Student: The target is a DUF1902 domain-containing protein from Bosea sp.: MDSKLALRVFVSHDAANSVWFVVESDIPGLNVEAPSLDALVEAVTDLAPDLIGDNMRDRDRASSEIAISIRHQLTVKPLQAA
The starting nanobody, numbered sequentially along its chain, is: EVQLQESGGGLVQAGGSLRLSCAASGSVSSSDRMGWYRQAPGKQREVVAVILKGGVTYYVDSVKGRFTISRDNAKNTVYLQMNSLKPEDTAVYYCNVGKSLFSDPAEWGKGTLVTVSS

Folding the sequences together gives this model.
């Protein structure tokens, strides 16, 4: 198994507009929004091959699989609210 | 197998508009992703716009607000409305239908040339 790191895709929720979006990613140009986290994950998965390019996929290993790590940061209140 | 036919390219002045169409036939599902790609002379092919199942769309930053992708699922046809065209939009535009952009060249159309004059 190849031990290289997964490509990271950071996502967030805009509650005011009820949309999920990519904040930052290791995949250049991956700027996409979706109405749910599930839809955003599907969009990232579908778009990634288009944006990664042939040299990453073809060179890395016989399986040509590329791991993607989707990360969502949450903000919570401290134990002692003001 | 999938057969693709692009149309709607041509010569247009900067600031003008064109509408590209791509009719897909053969083994095509109405839920397949559809996309437009372009290749300018001396440059690599780049994604322009993609429409995914569920209607989620993606645009490369250089065309956001100017280009609109849409599809007619009954006809398996994808469209690219190109407004406010710039000379840097000059390229051969290709459509693609399916699961992967790098899988089978037979899933690519022959392309339609768009030339934007200053």
């Amino acid at each position: 198994m190849d031990s290289k790191l997964a490509l990271r895709v950071f996502v967030s929720h805009d509650a005011a507009n009820s949309v999920w979006f990519v904040v930052e990613s290791d995949i250049p140009g991956l700027n996409v929004e979706a109405p749910s986290l599930d839809a955003l994950v599907e969009a990232v998965t579908d778009l990634a091959p288009d944006l990664i390019g042939d040299n990453m996929r073809d060179r890395d290993r016989a399986s040509s699989e590329i791991a993607i790590s989707i990360r969502h940061q949450l903000t919570v209140k401290p134990l002692q609210a003001a | 197998e999938v057969q693709l036919q692009e149309s709607g390219g041509g010569l247009v002045q900067a600031g003008g508009s064109l509408r590209l169409s791509c009719a897909a036939s053969g083994s095509v599902s109405s839920s397949d992703r559809m996309g437009w790609y372009r290749q300018a002379p001396g440059k690599q092919r780049e994604v322009v716009a993609v429409i995914l199942k569920g209607g989620v769309t993606y645009y490369v930053d250089s065309v956001k607000g100017r280009f609109t992708i849409s599809r007619d699922n009954a006809k398996n046809t994808v469209y690219l409305q190109m407004n406010s065209l710039k000379p840097e939009d000059t390229a051969v535009y290709y459509c693609n239908v399916g699961k992967s952009l790098f899988s089978d060249p037979a899933e690519w159309g022959k392309g339609t040339l768009v030339t934007v004059s200053s």
Where is the site?

Tutor: It spans the target's strand from N31 to A34, the loop residues G29 and P35, and a helical stretch from A39 to L51. All structures and outcomes here are computed predictions, with no binding measurements behind them. The starting design cannot be placed confidently on the target.

Student: What does the first candidate, F102Y in the binder's CDR3, do?

Tutor: It is predicted to be advantageous. A credible pose emerges, with Y102 against target P49, D50 and G53 and hydrogen bonded to the backbone of target G53 and D54. The added hydroxyl plausibly helps locate the ring. This becomes the best design so far.

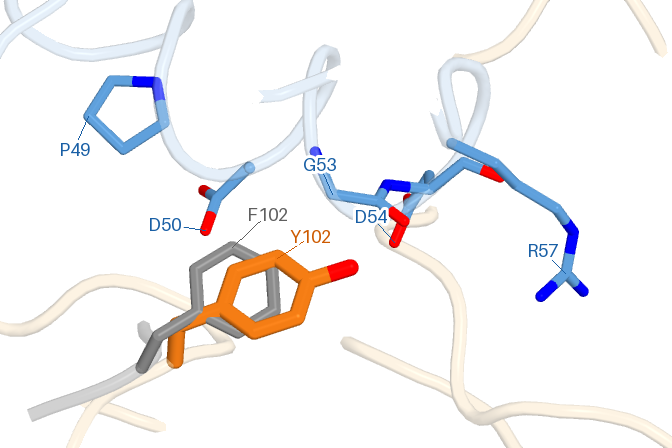
F102Y near target P49, D50, G53 and D54, with the old side chain gray, the new one orange and target residues blue. In every panel, a dashed line is a polar contact in that particular model; the text follows the consensus of the predictions, so the two can differ.

Student: And K53A in CDR2?

Tutor: The calculation strongly disfavors it. Binder K53 forms a salt bridge with target E42, and with alanine the pose becomes unreliable. That charge pair seems to be an anchor, so lysine stays.

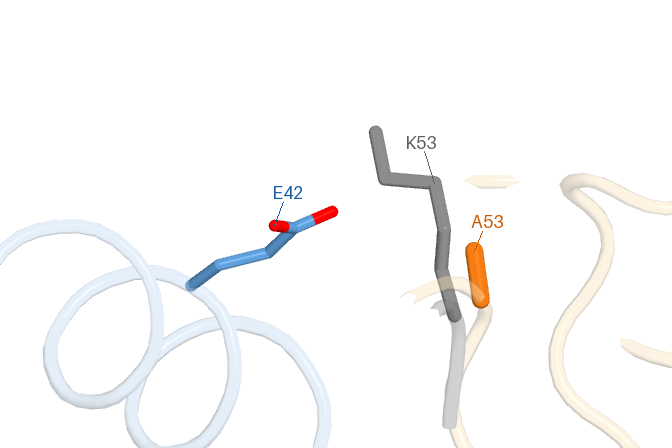
K53A beside target E42.

Student: What about L101Y in CDR3?

Tutor: It is favored by the calculation and carried forward, though the contacts don't explain why. The L101 backbone hydrogen bonds to target D50, whereas Y101 only grazes target P49, and binder Y102 stops resting on D50.

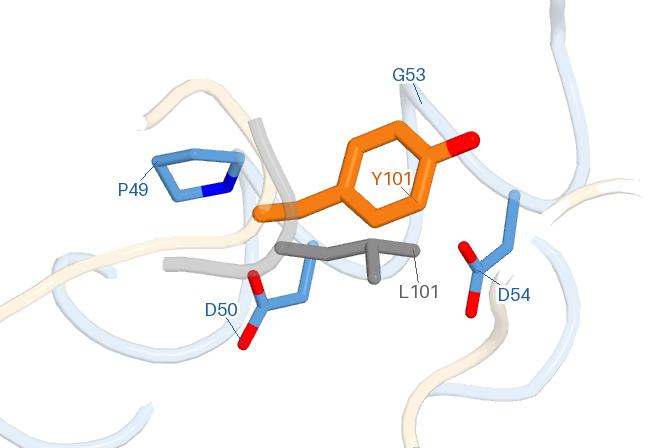
L101Y near target P49 and D50.

Student: How does Y58F in CDR2 fare?

Tutor: It is predicted to stabilize the complex and joins the best design so far. Tyrosine's hydrogen bond to the target G29 backbone goes, but phenylalanine still covers target L47 and L51 and adds contact with N31. A wholly nonpolar ring probably suits those leucines better.

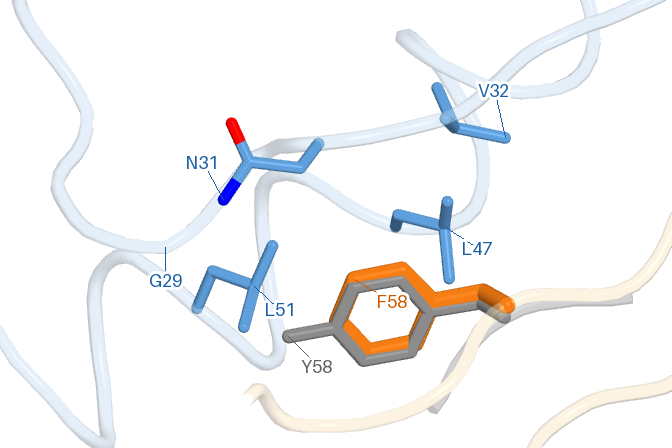
Y58F with target G29, N31, L47 and L51.

Student: Suppose we make Y102L.

Tutor: That is predicted to be damaging, so tyrosine remains. Both side chains lie against target P49, and the contacts alone don't separate them. Tyrosine's flat ring may fit the proline better.

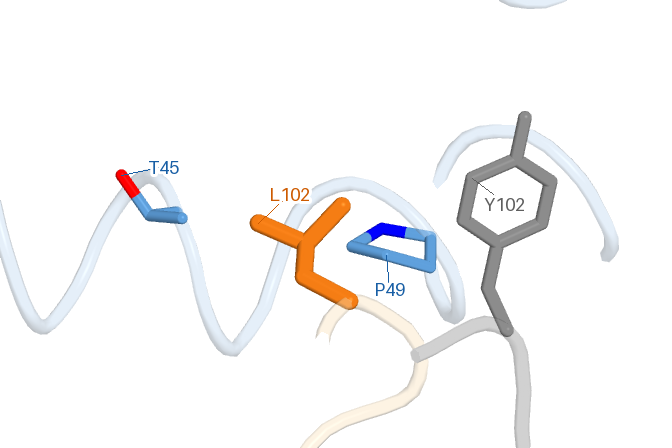
Y102L near target T45 and P49, with the old binder overlaid on the new pose.

Student: What happens with V56A in CDR2?

Tutor: The calculation disfavors it, and we keep valine. Either residue touches target A34, but the pose shifts. Binder T57 and Y59 gain backbone hydrogen bonds with target E33 and N31, and F58 reaches target V32, while framework residues Y37 and V47 lose target D50. The losses apparently outweigh the gains.

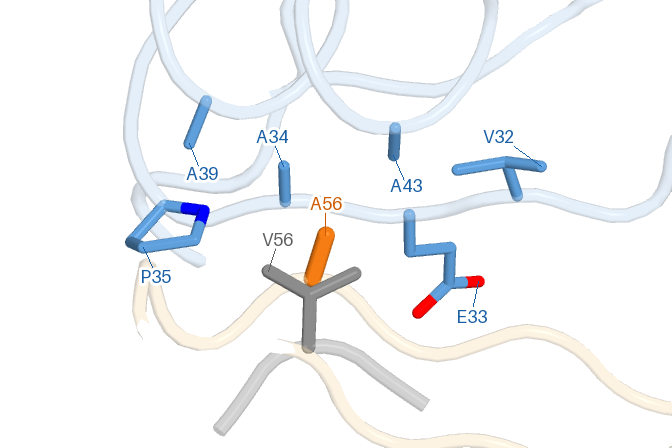
V56A by target V32, E33 and A34.

Student: What about combining R33H in CDR1, V50P and F58I in CDR2, and Y102D?

Tutor: That candidate is predicted to destabilize the complex severely and is dropped. No dependable pose survives. Beforehand, binder R33 forms salt bridges with target D46 and D50, binder V50 and F58 meet target L47, and Y102 meets target P49. Proline can disrupt a strand, and aspartate may be repelled by this acidic surface, but no one substitution can be blamed.

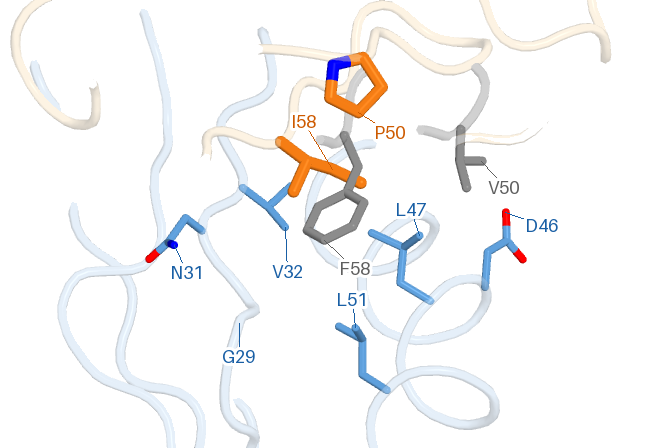
F58I and V50P near target N31, D46, L47 and L51.

Student: And S100G in CDR3?

Tutor: It is disfavored, so serine stays. Serine brushes target D46, P49 and D50, glycine brushes only D50, and binder Q44 gains contact with target R57. Such light contacts explain little, though glycine may loosen the loop.

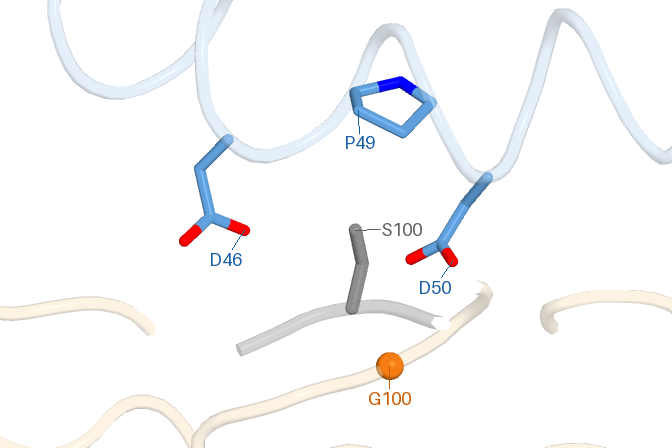
S100G near target D46, P49 and D50.

Student: How about Y102S?

Tutor: It is predicted to be very damaging and is set aside. Tyrosine rests on target P49, while serine makes no lasting contact. As serine also has a hydroxyl, that group seems insufficient without the ring's reach and surface.

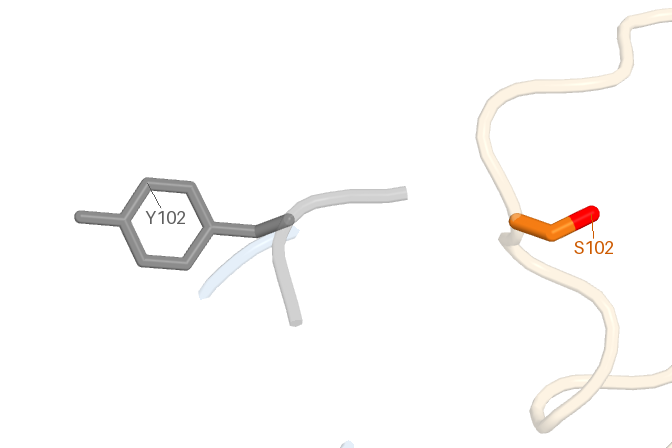
Y102S, with the old binder overlaid on the new pose and no target residue close enough to draw.

Student: What does F58Q do?

Tutor: The calculation strongly disfavors it, so phenylalanine stays. The ring's contacts with target N31, L47 and L51 give way to an uncertain pose. A flexible, polar amide is probably a poor cover for the leucines.

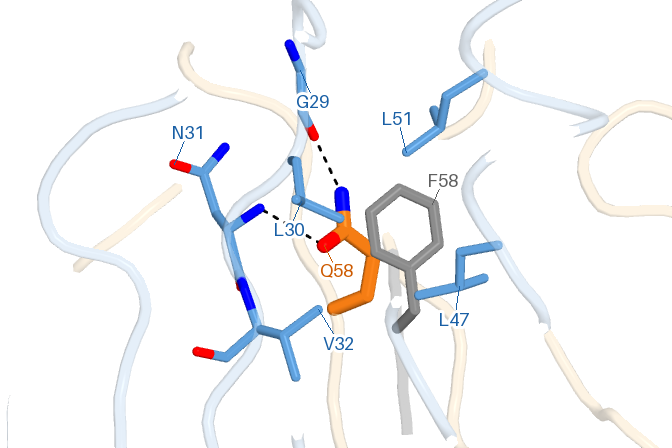
F58Q among target N31, L47 and L51.

Student: What if R33T, V56A, T57L and Y59T come together?

Tutor: The set is predicted to be advantageous, and all four enter the best design so far. The pose shifts. Binder L57, replacing a threonine that skims target V32, lies against target E33 and pairs with its backbone. T59 pairs with the backbone of target N31, where tyrosine had no steady contact, and A56 remains on target A34. Binder L52 gains target L47, and framework K64 hydrogen bonds to N31. Meanwhile, binder position 33 gives up its salt bridges to target D46 and D50, and binder Y37 and V47 leave D50.

CDR2 now pairs with the target's strand as in a beta sheet. Similar pairing appears with V56A alone, which is disfavored, so the benefit seems to depend on context, and no single substitution earns the credit.

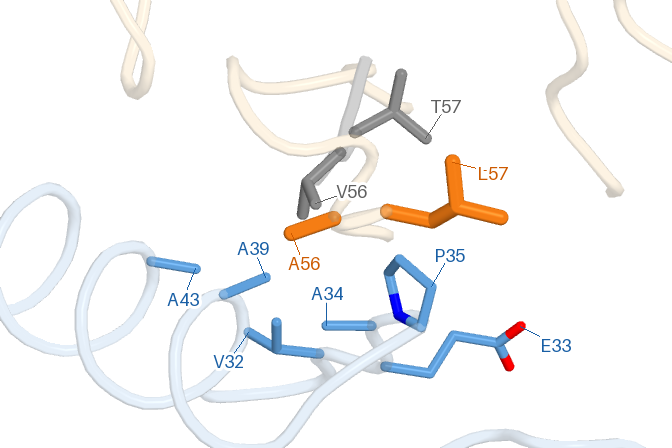
V56A and T57L along target V32, E33 and A34.

Student: What about L52A in CDR2?

Tutor: It is predicted to destabilize the complex, and leucine is retained. L52 sits on target A43 and L47, which alanine seems too short to reach. Binder Y101 picks up target A43 and D46, evidently without making up the loss.

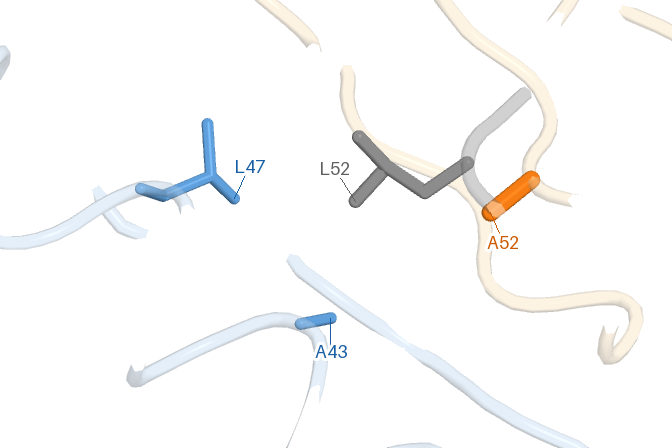
L52A opposite target A43 and L47.

Student: And G55S, in the same loop?

Tutor: It is predicted to be tolerated, with essentially no change. Glycine lightly touches target E33 and P35, while serine settles against P35. There appears to be room for a small side chain, but glycine stays.

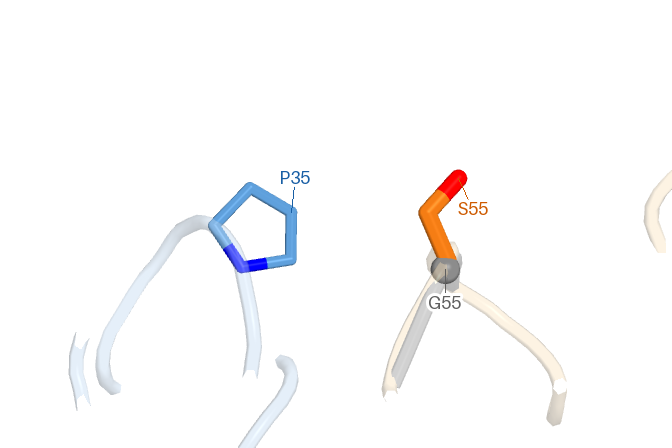
G55S beside target P35.

Student: How do L52F, K53Y, G54D and L57Y fare together?

Tutor: The calculation disfavors the combination, so none is kept. Binder F52 adds target D46 to leucine's contacts. Y57 keeps the backbone pairing with target E33 and adds a hydrogen bond, while binder A56 and F58 gain target A39 and V32. However, Y53 loses lysine's salt bridge to target E42, and binder D54, replacing glycine, presses on A39 and brings negative charge near E42. Trading attraction for repulsion is a likely cause, though these effects aren't isolated.

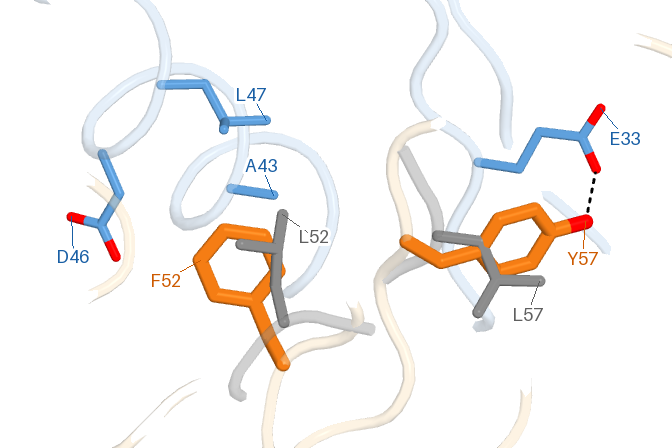
L57Y and L52F with target E33, A43, D46 and L47.

Student: What about F58L?

Tutor: That is predicted to be damaging, and we keep the ring. Phenylalanine spans target L47 and L51, whereas leucine touches V32 and L47 but misses L51. Being nonpolar is apparently not enough.

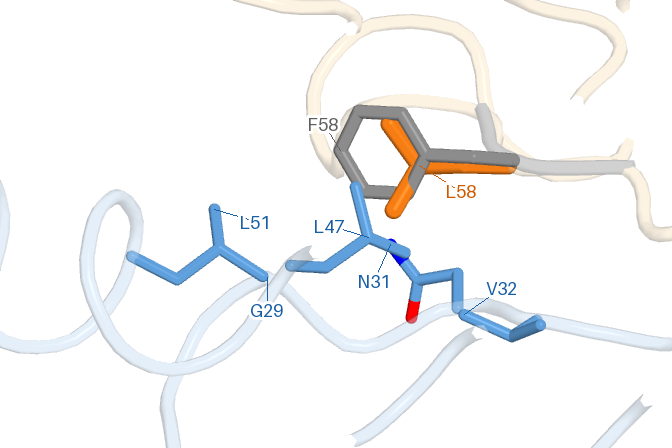
F58L near target V32, L47 and L51.

Student: And F58V?

Tutor: It is predicted to destabilize the complex greatly and is not adopted. Valine reaches only target V32, and the pose moves. Binder L52 loses target L47, and K53 loses its salt bridge to target E42. New contacts, including binder V50 with target L47 and a salt bridge from binder K99 to target D50, don't compensate. The ring probably helps position all of CDR2.

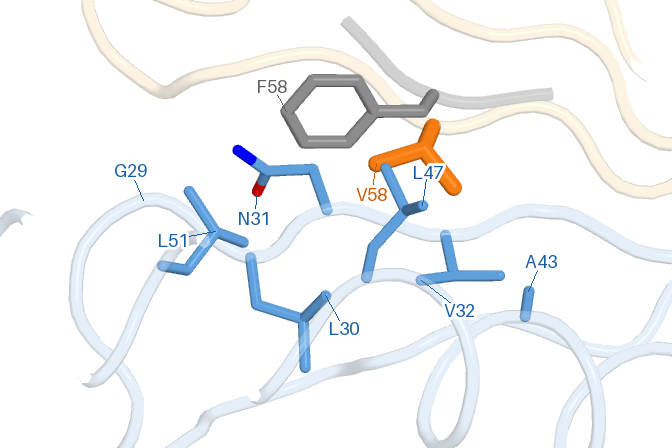
F58V near target V32, L47 and L51.

Student: Which design comes out best overall?

Tutor: The one carrying R33T, V56A, T57L, Y58F, Y59T, L101Y and F102Y. It is strongly favored over the start and has a confidently predicted interface: EVQLQESGGGLVQAGGSLRLSCAASGSVSSSDTMGWYRQAPGKQREVVAVILKGGALFTVDSVKGRFTISRDNAKNTVYLQMNSLKPEDTAVYYCNVGKSYYSDPAEWGKGTLVTVSS

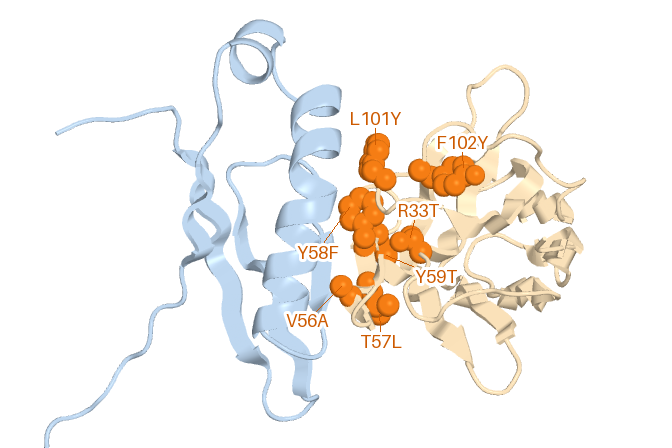
The whole final complex, with the target pale blue, the binder pale orange and side chains that differ from the start as orange spheres.

Student: So what does this target want from a binder?

Tutor: The predictions favor an interface carried mainly by CDR2. They favor phenylalanine at binder position 58 over target L47 and L51, a sizeable nonpolar residue such as leucine at 52 over target A43 and L47, and lysine at 53 facing target E42. Binder A56, L57 and T59, favored as a group with T33, line the target's strand, with backbone pairing to E33 and N31. Framework D61 and K64 also hydrogen bond to N31.

In CDR3, tyrosines at 101 and 102 and serine at 100 are favored in the earlier pose, although none is a main contact in the final one. The predictions argue against smaller or polar residues at 58, alanine at 52, losing the positive charge at 53 and, more tentatively, placing an acid near target E42.